Researcher: Which surface does the binder cover on this target, a nuclear transport factor 2 family protein from Cyanophyceae?

The target sequence: MIYRHWFLSVILGLGISLGTHSNLRAESPDTAPVELKALITQIDAAANRQDLERIKSLYSDQYVTADGLMLDKFTQGLQQLWKKYPDLNYTTELLSWEKNGTGWIAETLTTLKGTHQDSGRKIQLEGKIKSRQTFQGDKLIRQEILSEETRLTSGEDPPEVTVNLPETVKVGESFDFDVIVSEPLSDDLLAGMAMSEQVESNRYLDPATMQLELLQSGGLFKRISPIENPQNRWLSAILVRSGGITIVTHRVRIVE

The starting minibinder: DDFDFDDFFLDFDFGSFFFFKFPNMGLFFDFIEKNMEELVERYDGNDDLEDFYLSFLDFLEKN

Predicted complex (target, then binder):
């Protein structure tokens, strides 16, 4: 039986799917209620202080992630994340909002930055997550990930990359996943690999199928075969130079 | 040397799929080192690749 989980939704406390509607009522952040701006600011401040009790007070007891994680599991994930990245910094920008019953729906862009030491190695994290957050009253009750990009680097000279991947793809259509190294290779070589997995998949990847290749083209250029049903996927790449490693993961939403 | 099934579940990481499959970065770097060694073996006699691998091992030792 394969163990599971999933949790880019945990990186920030951001993650719940479903935005099926055009934003007929969405408004510019310039018109946002002071109360909504204050809630977003308070959540960021609590996360930046790693104040778990304050986080719990700002989230509904009914809170659930896109993966179905309830508040307790979600906060356990936050604690693990903060142990690995004790300097993790959250910066959230409101992109749009609309009134929703007794509360609001907000679209936000959160940038994360942090560092981690593991087995004597320093690892840097950068993340950008666009979310749809639903507030009921003054509590966050649901989050949906609209786009998601994470980058991990190690070493003095990790490959600097640009990723080409669509945010959404229709069922039955192939698409490109390109990871392009932006700096000159000069005398150094490049190795790497790419992979795709379903978000919330409860599958093990077999390490024997994961193999680095010599990348003479200055990047990874993959055509992804059509996917037959709606789902979210993570597309990841590992890029290796003699002086550093870069790992990127981007989300793709496969839609009807 | 083998990745034990239980080791993959002991130290669940946040974030990307890679941290879920490699419960700590030490195991991840061991996997990468082994893969780099296999890459060099596949292209036996390539001096540039051997130099690349040796430089990478030096990076791993210092980081």
């Amino acid at each position: 039986m394969i163990y599971r989980h999933w949790f880019l939704s945990v990186i920030l406390g951001l993650g719940i799917s479903l935005g099926t509607h055009s934003n007929l009522r969405a408004e510019s952040p310039d018109t946002a209620p002071v109360e909504l701006k204050a809630l977003i600011t308070q959540i960021d401040a609590a996360a930046n202080r790693q104040d778990l009790e304050r986080i719990k007070s700002l989230y509904s007891d009914q809170y659930v992630t896109a993966d179905g994680l309830m508040l307790d599991k979600f906060t356990q994930g936050l604690q693990q994340l903060w142990k690995k990245y004790p300097d993790l910094n959250y910066t959230t920008e409101l992109l749009s909002w609309e009134k929703n019953g007794t509360g609001w729906i907000a679209e936000t862009l959160t940038t994360l930055k942090g560092t981690h030491q593991d087995s004597g190695r320093k690892i840097q994290l950068e993340g950008k997550i666009k979310s749809r957050q639903t507030f009921q009253g003054d509590k966050l009750i649901r989050q949906e990930i609209l786009s998601e990009e994470t980058r991990l680097t190690s070493g003095e000279d990790p490959p600097e990359v640009t990723v080409n991947l669509p945010e959404t793809v229709k069922v039955g259509e192939s698409f490109d996943f390109d990871v392009i190294v932006s700096e000159p290779l000069s005398d150094d070589l490049l190795a790497g690999m790419a992979m795709s997995e379903q978000v919330e998949s409860n599958r093990y990847l077999d390490p024997a199928t994961m193999q680095l290749e010599l990348l003479q083209s200055g990047g990874l250029f993959k055509r992804i075969s059509p996917i037959e049903n709606p789902q979210n996927r993570w597309l990841s790449a590992i890029l290796v130079r003699s002086g550093g490693i870069t790992i990127v993961t981007h989300r793709v939403r496969i839609v009807e | 040397d083998d990745f034990d099934f239980d080791d993959f579940f002991l130290d669940f990481d946040f974030g990307s799929f890679f941290f879920f499959k490699f419960p700590n970065m030490g195991l991840f770097f061991d996997f990468i080192e082994k893969n780099m060694e296999e890459l060099v073996e596949r292209y036996d006699g390539n001096d540039d690749l051997e130099d690349f691998y040796l430089s990478f091992l030096d990076f791993l030792e210092k980081n």

Modeller: It covers a largely hydrophobic face of strands, including I123, M195, I238, I245 and I247, and the bordering loops. Residues mentioned here belong to the binder up to number 63, and to the target above that. All structures and changes in binding are predictions, not measurements.

Researcher: Loop residue F17 rests on M195 and L205. What does F17L do?

Modeller: It is predicted to be tolerated, with no real gain, so the parent sequence, our best so far, stays. L17 finds no lasting contact, but the binder shifts and P23 gains a backbone hydrogen bond to K84, which may compensate.

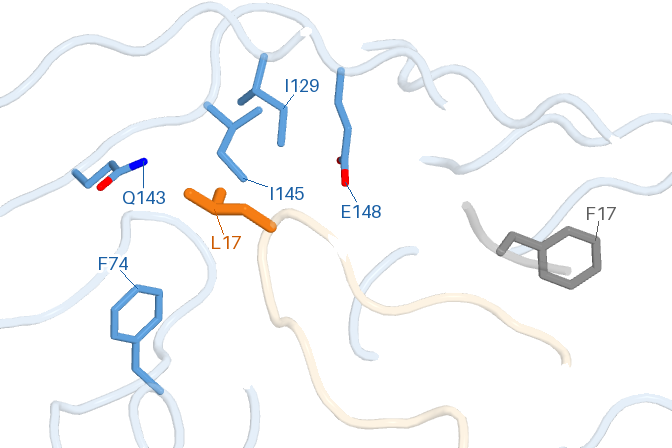
F17L near target I129, Q143 and I145, with the old binder overlaid on the new pose: old side chain gray, new orange, target blue. The close-ups each come from a single predicted structure, whose polar contacts are dashed; the text follows the consensus of the predictions, so the two can differ.

Researcher: And F18L/F52L? Loop residue F18 touches M195, S236, I238 and I247, while F52, in the third helix, meets D188, L189, R241 and S242.

Modeller: That variant comes out behind in the prediction. L18 loses M195 and S236, and L52 loses D188. The smaller leucines probably cover less surface, though either could be responsible.

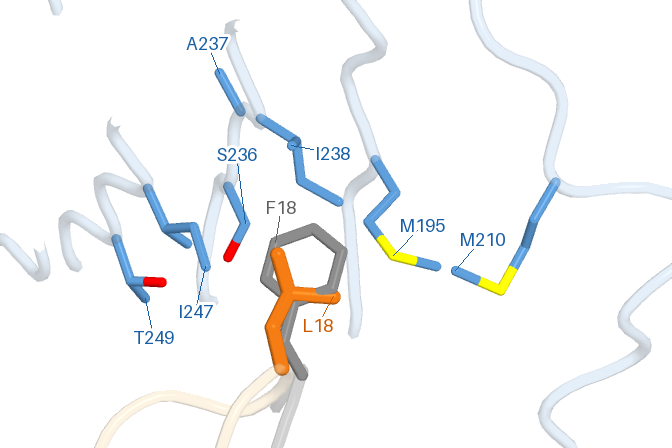
F18L with target M195, S236, I238 and I247.

Researcher: F59, in the third helix, lies against S154, G155, G243, G244 and I245. What about F59W?

Modeller: It is predicted to be advantageous and becomes the parent sequence. The pose shifts, and W59 keeps all those partners except S154 while hydrogen bonding to the G243 backbone. Glycines leave backbone accessible, which likely suits a broad ring carrying an NH donor.

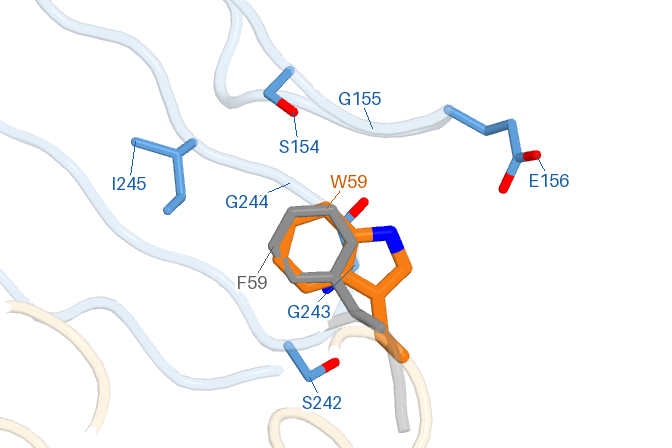
F59W with target G155, G243, G244 and I245.

Researcher: Loop residue D13 touches T65. How does D13L fare?

Modeller: It is about level by the score and is not kept. The binder moves and L13 has no stable partner, suggesting that the T65 contact matters little.

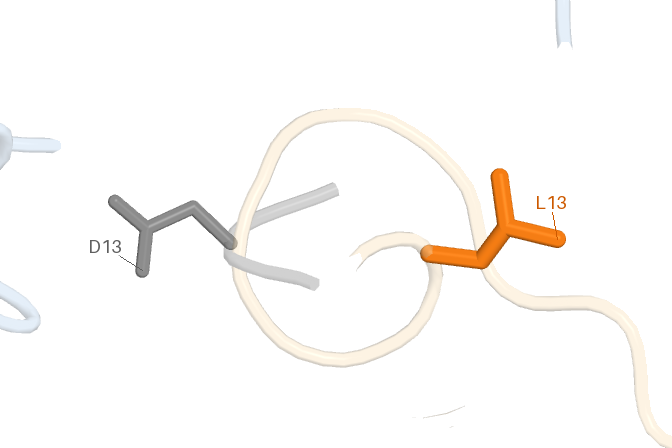
D13L, with the old binder overlaid on the new pose and no target residue close enough to show.

Researcher: What about N24P/R42K? Loop residue N24 grazes D118, and R42, in the second helix, hydrogen bonds to the L212 backbone.

Modeller: This is a much poorer predicted binder. In a shifted pose, P24 still grazes D118, but K42 makes no steady contact. Lysine may lack the reach of arginine, or proline may strain the loop.

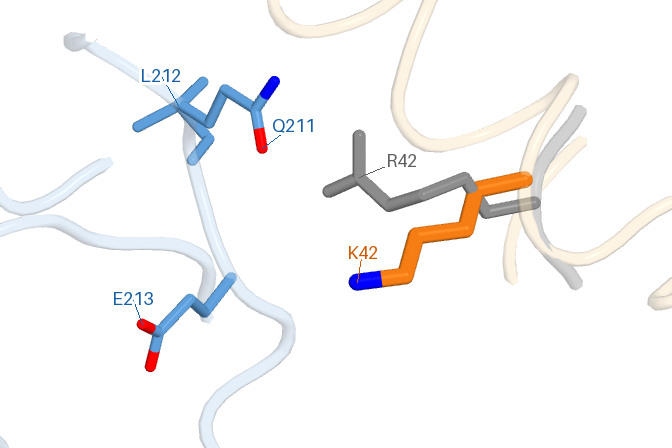
R42K with target Q211, L212 and E213.

Researcher: N35, also in the second helix, rests on L212 and hydrogen bonds to its backbone. What happens with N35V?

Modeller: It is predicted to be severely damaging, and no reliable pose emerges. Valine's side chain cannot hydrogen bond and is a poor fit for helices, either of which could contribute.

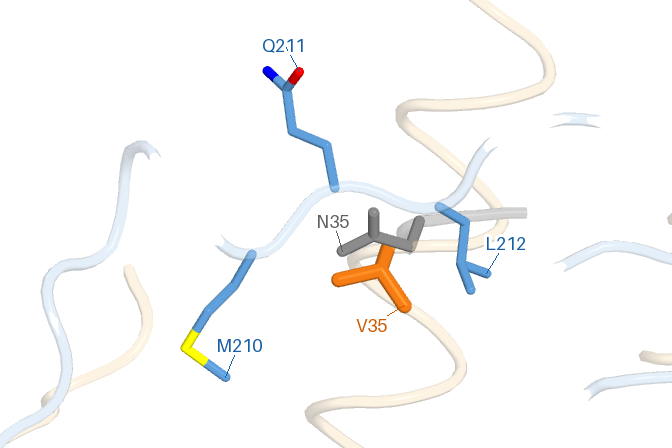
N35V with target M210, Q211 and L212.

Researcher: F56, in the third helix, contacts V240 and S242. And F56N?

Modeller: The variant falls far behind in the prediction. N56 hydrogen bonds to the backbone of R241 and G243, but leaves V240, and the shifted binder loses W59's bond to G243. Polar contacts apparently cannot replace hydrophobic cover here.

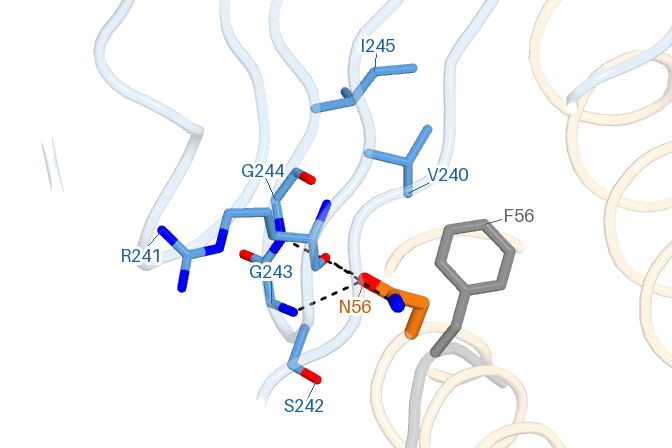
F56N with target V240, R241, S242 and G243.

Researcher: How about G15N/I32M? Loop residue G15 brushes W234, and I32, in the second helix, sits on I238 and I245.

Modeller: The pair is computed to be unfavorable. N15 only skims the target, while M32 trades I245 for L212. The binder shifts, and both N35 and W59 lose their hydrogen bonds to target backbone, a plausible cost that cannot be assigned to either substitution.

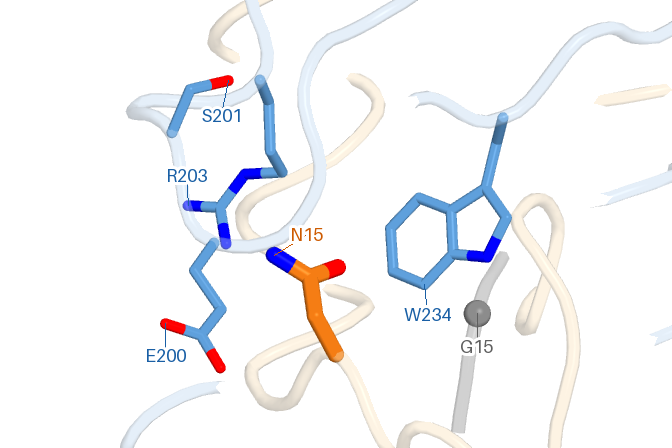
G15N with target E200, S201, R203 and W234, the old binder overlaid on the new pose.

Researcher: Loop residue K21 forms a salt bridge with E197 and touches Y204 and L205. The backbone of L60, in the third helix, bonds to R121. What does K21L/L60F do?

Modeller: It is inferior by the score. F60 keeps its bond and also leans on R121, but L21 loses its partners. The missing salt bridge may matter, as may the loss of W59's bond to G243 when the pose moves.

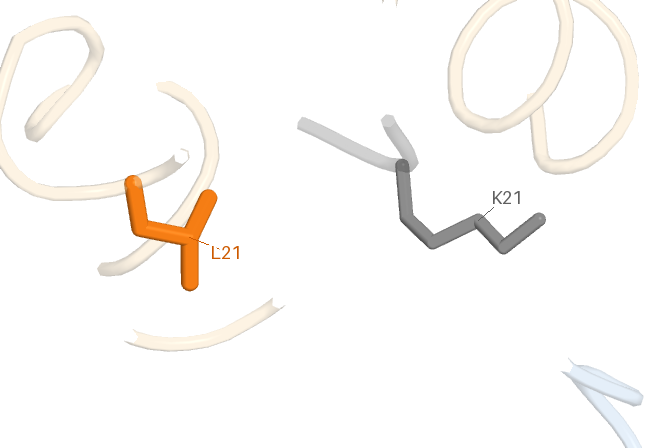
K21L, with the old binder overlaid on the new pose and no target residue within drawing range.

Researcher: And D11Q/D13H? D11, in the first helix, scarcely reaches L69, and D13 touches T65.

Modeller: The variant is computed to be strongly unfavorable and cannot be placed with confidence. Such sparse contacts do not explain this, especially since D13L is tolerated.

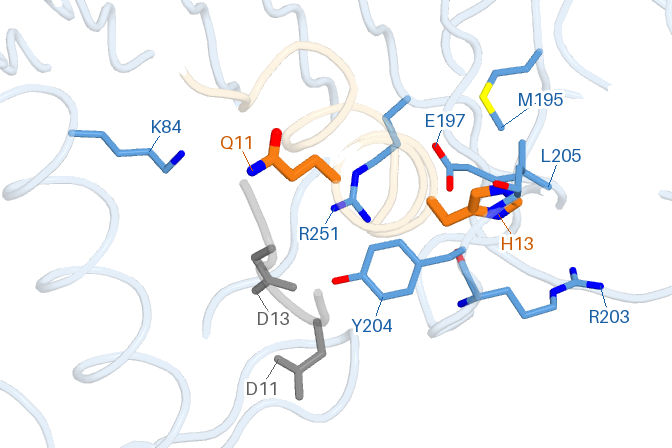
D11Q/D13H laid onto the earlier pose, near target K84, E197, R203 and Y204.

Researcher: N35 bonds to the L212 backbone, and L49, in the third helix, touches L189. What comes of N35D/L49I?

Modeller: Predicted binding is far poorer. The pose shifts, I49 moves to L214, and D35 touches M210 and L212 without the hydrogen bond. Aspartate, like valine, lacks a side-chain donor, which suggests the amide matters, although L49I may share the blame.

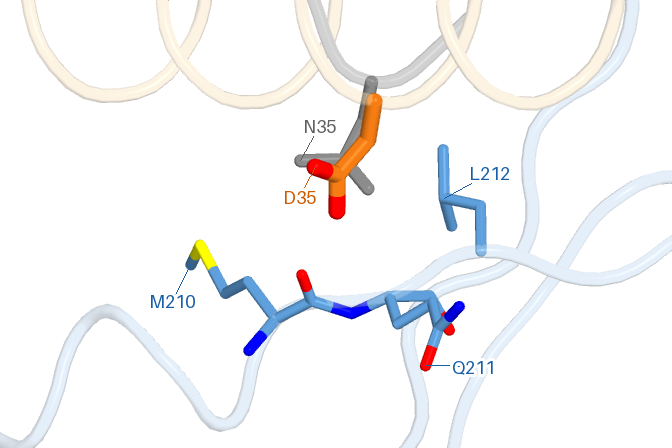
N35D with target M210, Q211 and L212.

Researcher: What about N24H/L49M, given N24's light touch on D118 and L49's contact with L189?

Modeller: It is predicted to be very damaging, with no trustworthy pose to explain why. Every variant changing either position fares badly, but each carries another substitution, so neither position is isolated.

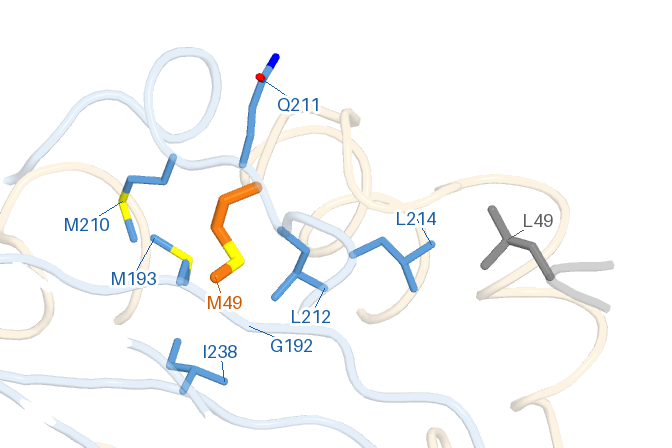
L49M laid onto the earlier pose, near target M193, L212, L214 and I238.

Researcher: G26, in the second helix, is just in reach of D118. How does G26D do?

Modeller: It is computed to be neutral and is not carried forward. In a shifted pose, D26 forms a salt bridge with R121 but sits near the negative D118, so attraction and repulsion may cancel.

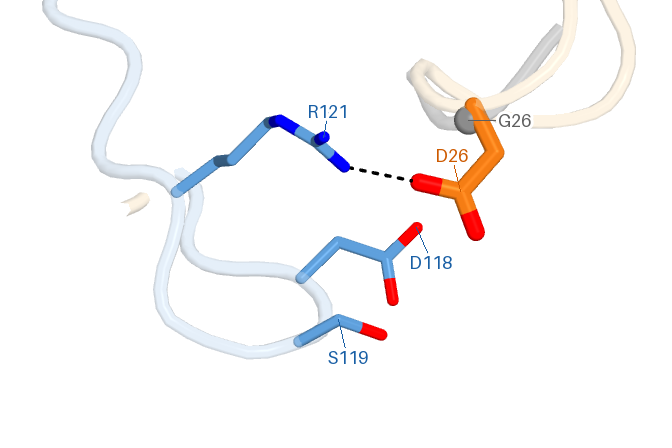
G26D with target D118, S119 and R121.

Researcher: F9, in the first helix, has no steady partner in the parent sequence. And F9L?

Modeller: It comes out about even in the prediction, so F9 stays. The binder shifts and L9 reaches Y204, a contact that seems to add little.

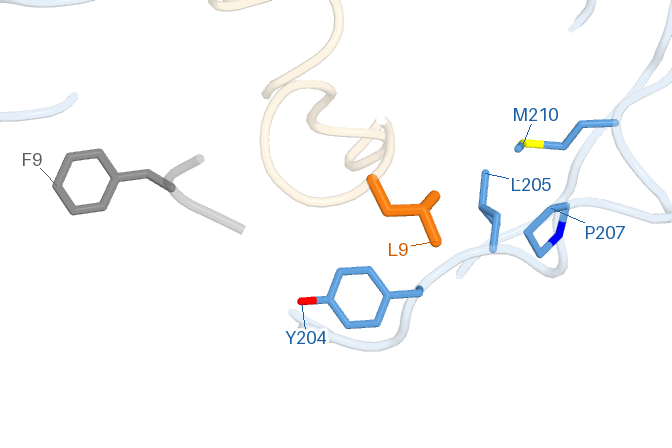
F9L with target Y204, L205 and P207, the old binder overlaid on the new pose.

Researcher: What does F12Y/M25L do? Loop residue F12 grazes L69 and W234. M25, in the second helix, touches D118 and I123, and its backbone bonds to D118.

Modeller: This is a better predicted binder and becomes the parent sequence. The pose shifts and Y12 has no consistent contact, while L25 keeps methionine's interactions and adds H116, Q117, R121 and K122. Branched leucine may nestle better against these strands, but the gain belongs to the pair.

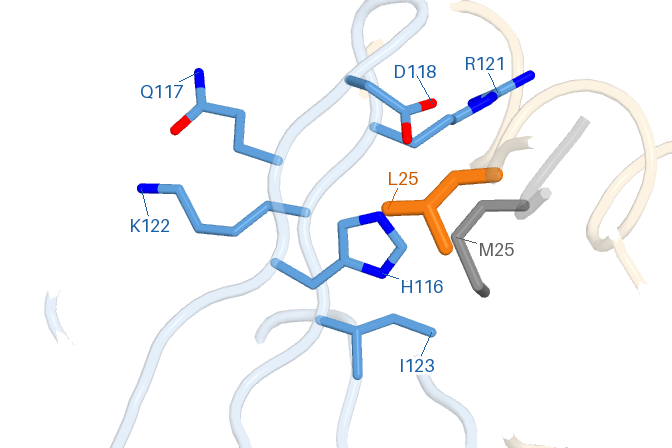
M25L with target H116, Q117, D118, R121, K122 and I123.

Researcher: F18 now spans M193, M195, S236, I238 and I247. What about F18I?

Modeller: It is predicted to be tolerated, without improvement, so F18 stays. I18 retains only M195, and the contacts do not explain why that costs so little. It cautions against blaming position 18 for the F18L/F52L result.

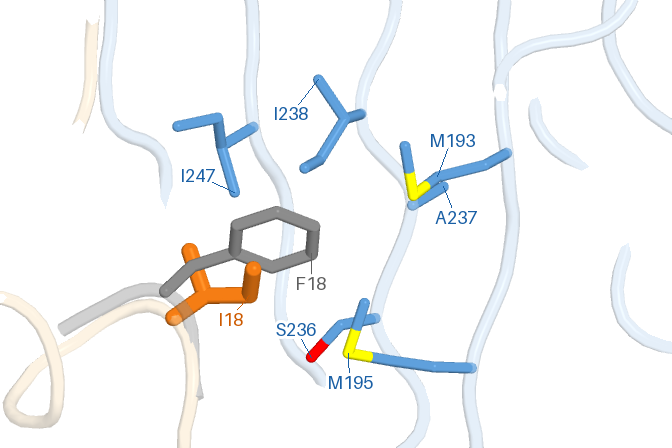
F18I with target M193, M195, S236, I238 and I247.

Researcher: Which design is best overall?

Modeller: The one carrying F12Y/M25L/F59W, which is far superior to the start by the score and has a confidently modelled interface.

Its sequence: DDFDFDDFFLDYDFGSFFFFKFPNLGLFFDFIEKNMEELVERYDGNDDLEDFYLSFLDWLEKN

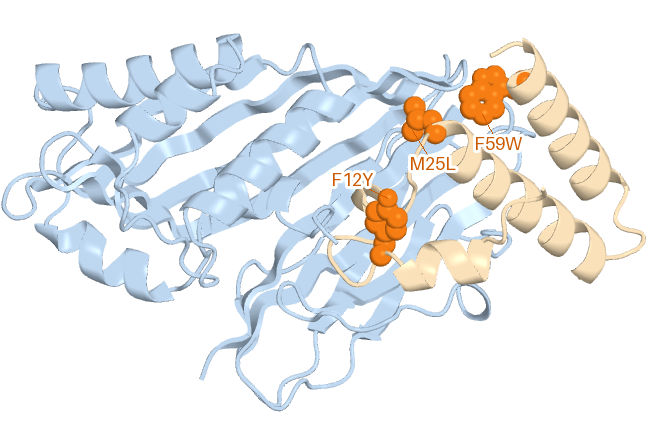
The final complex, target pale blue and binder pale orange, with side chains that differ from the start as orange spheres.

Researcher: So what does this target want from a binder?

Modeller: The predictions favor hydrophobic cover of the strands, with hydrogen bonds to the neighboring loops. Single substitutions support tryptophan at 59 beside G243, phenylalanine at 56 over V240, and asparagine at 35 for the L212 backbone. Paired changes point less firmly to leucine at 25 near I123, isoleucine at 32 on I238, arginine at 42 by L212, and L49 and F52 on L189. F28, F29 and M36 add hydrophobic contacts but are untested.

Positions 9, 17, 18 and 26 accept the single changes tried, without predicted benefit. The predictions argue against removing the donor at 35 or putting a small polar residue at 56, and suggest caution with changing N24 or the D11/D13 pair, or adding negative charge beside D118.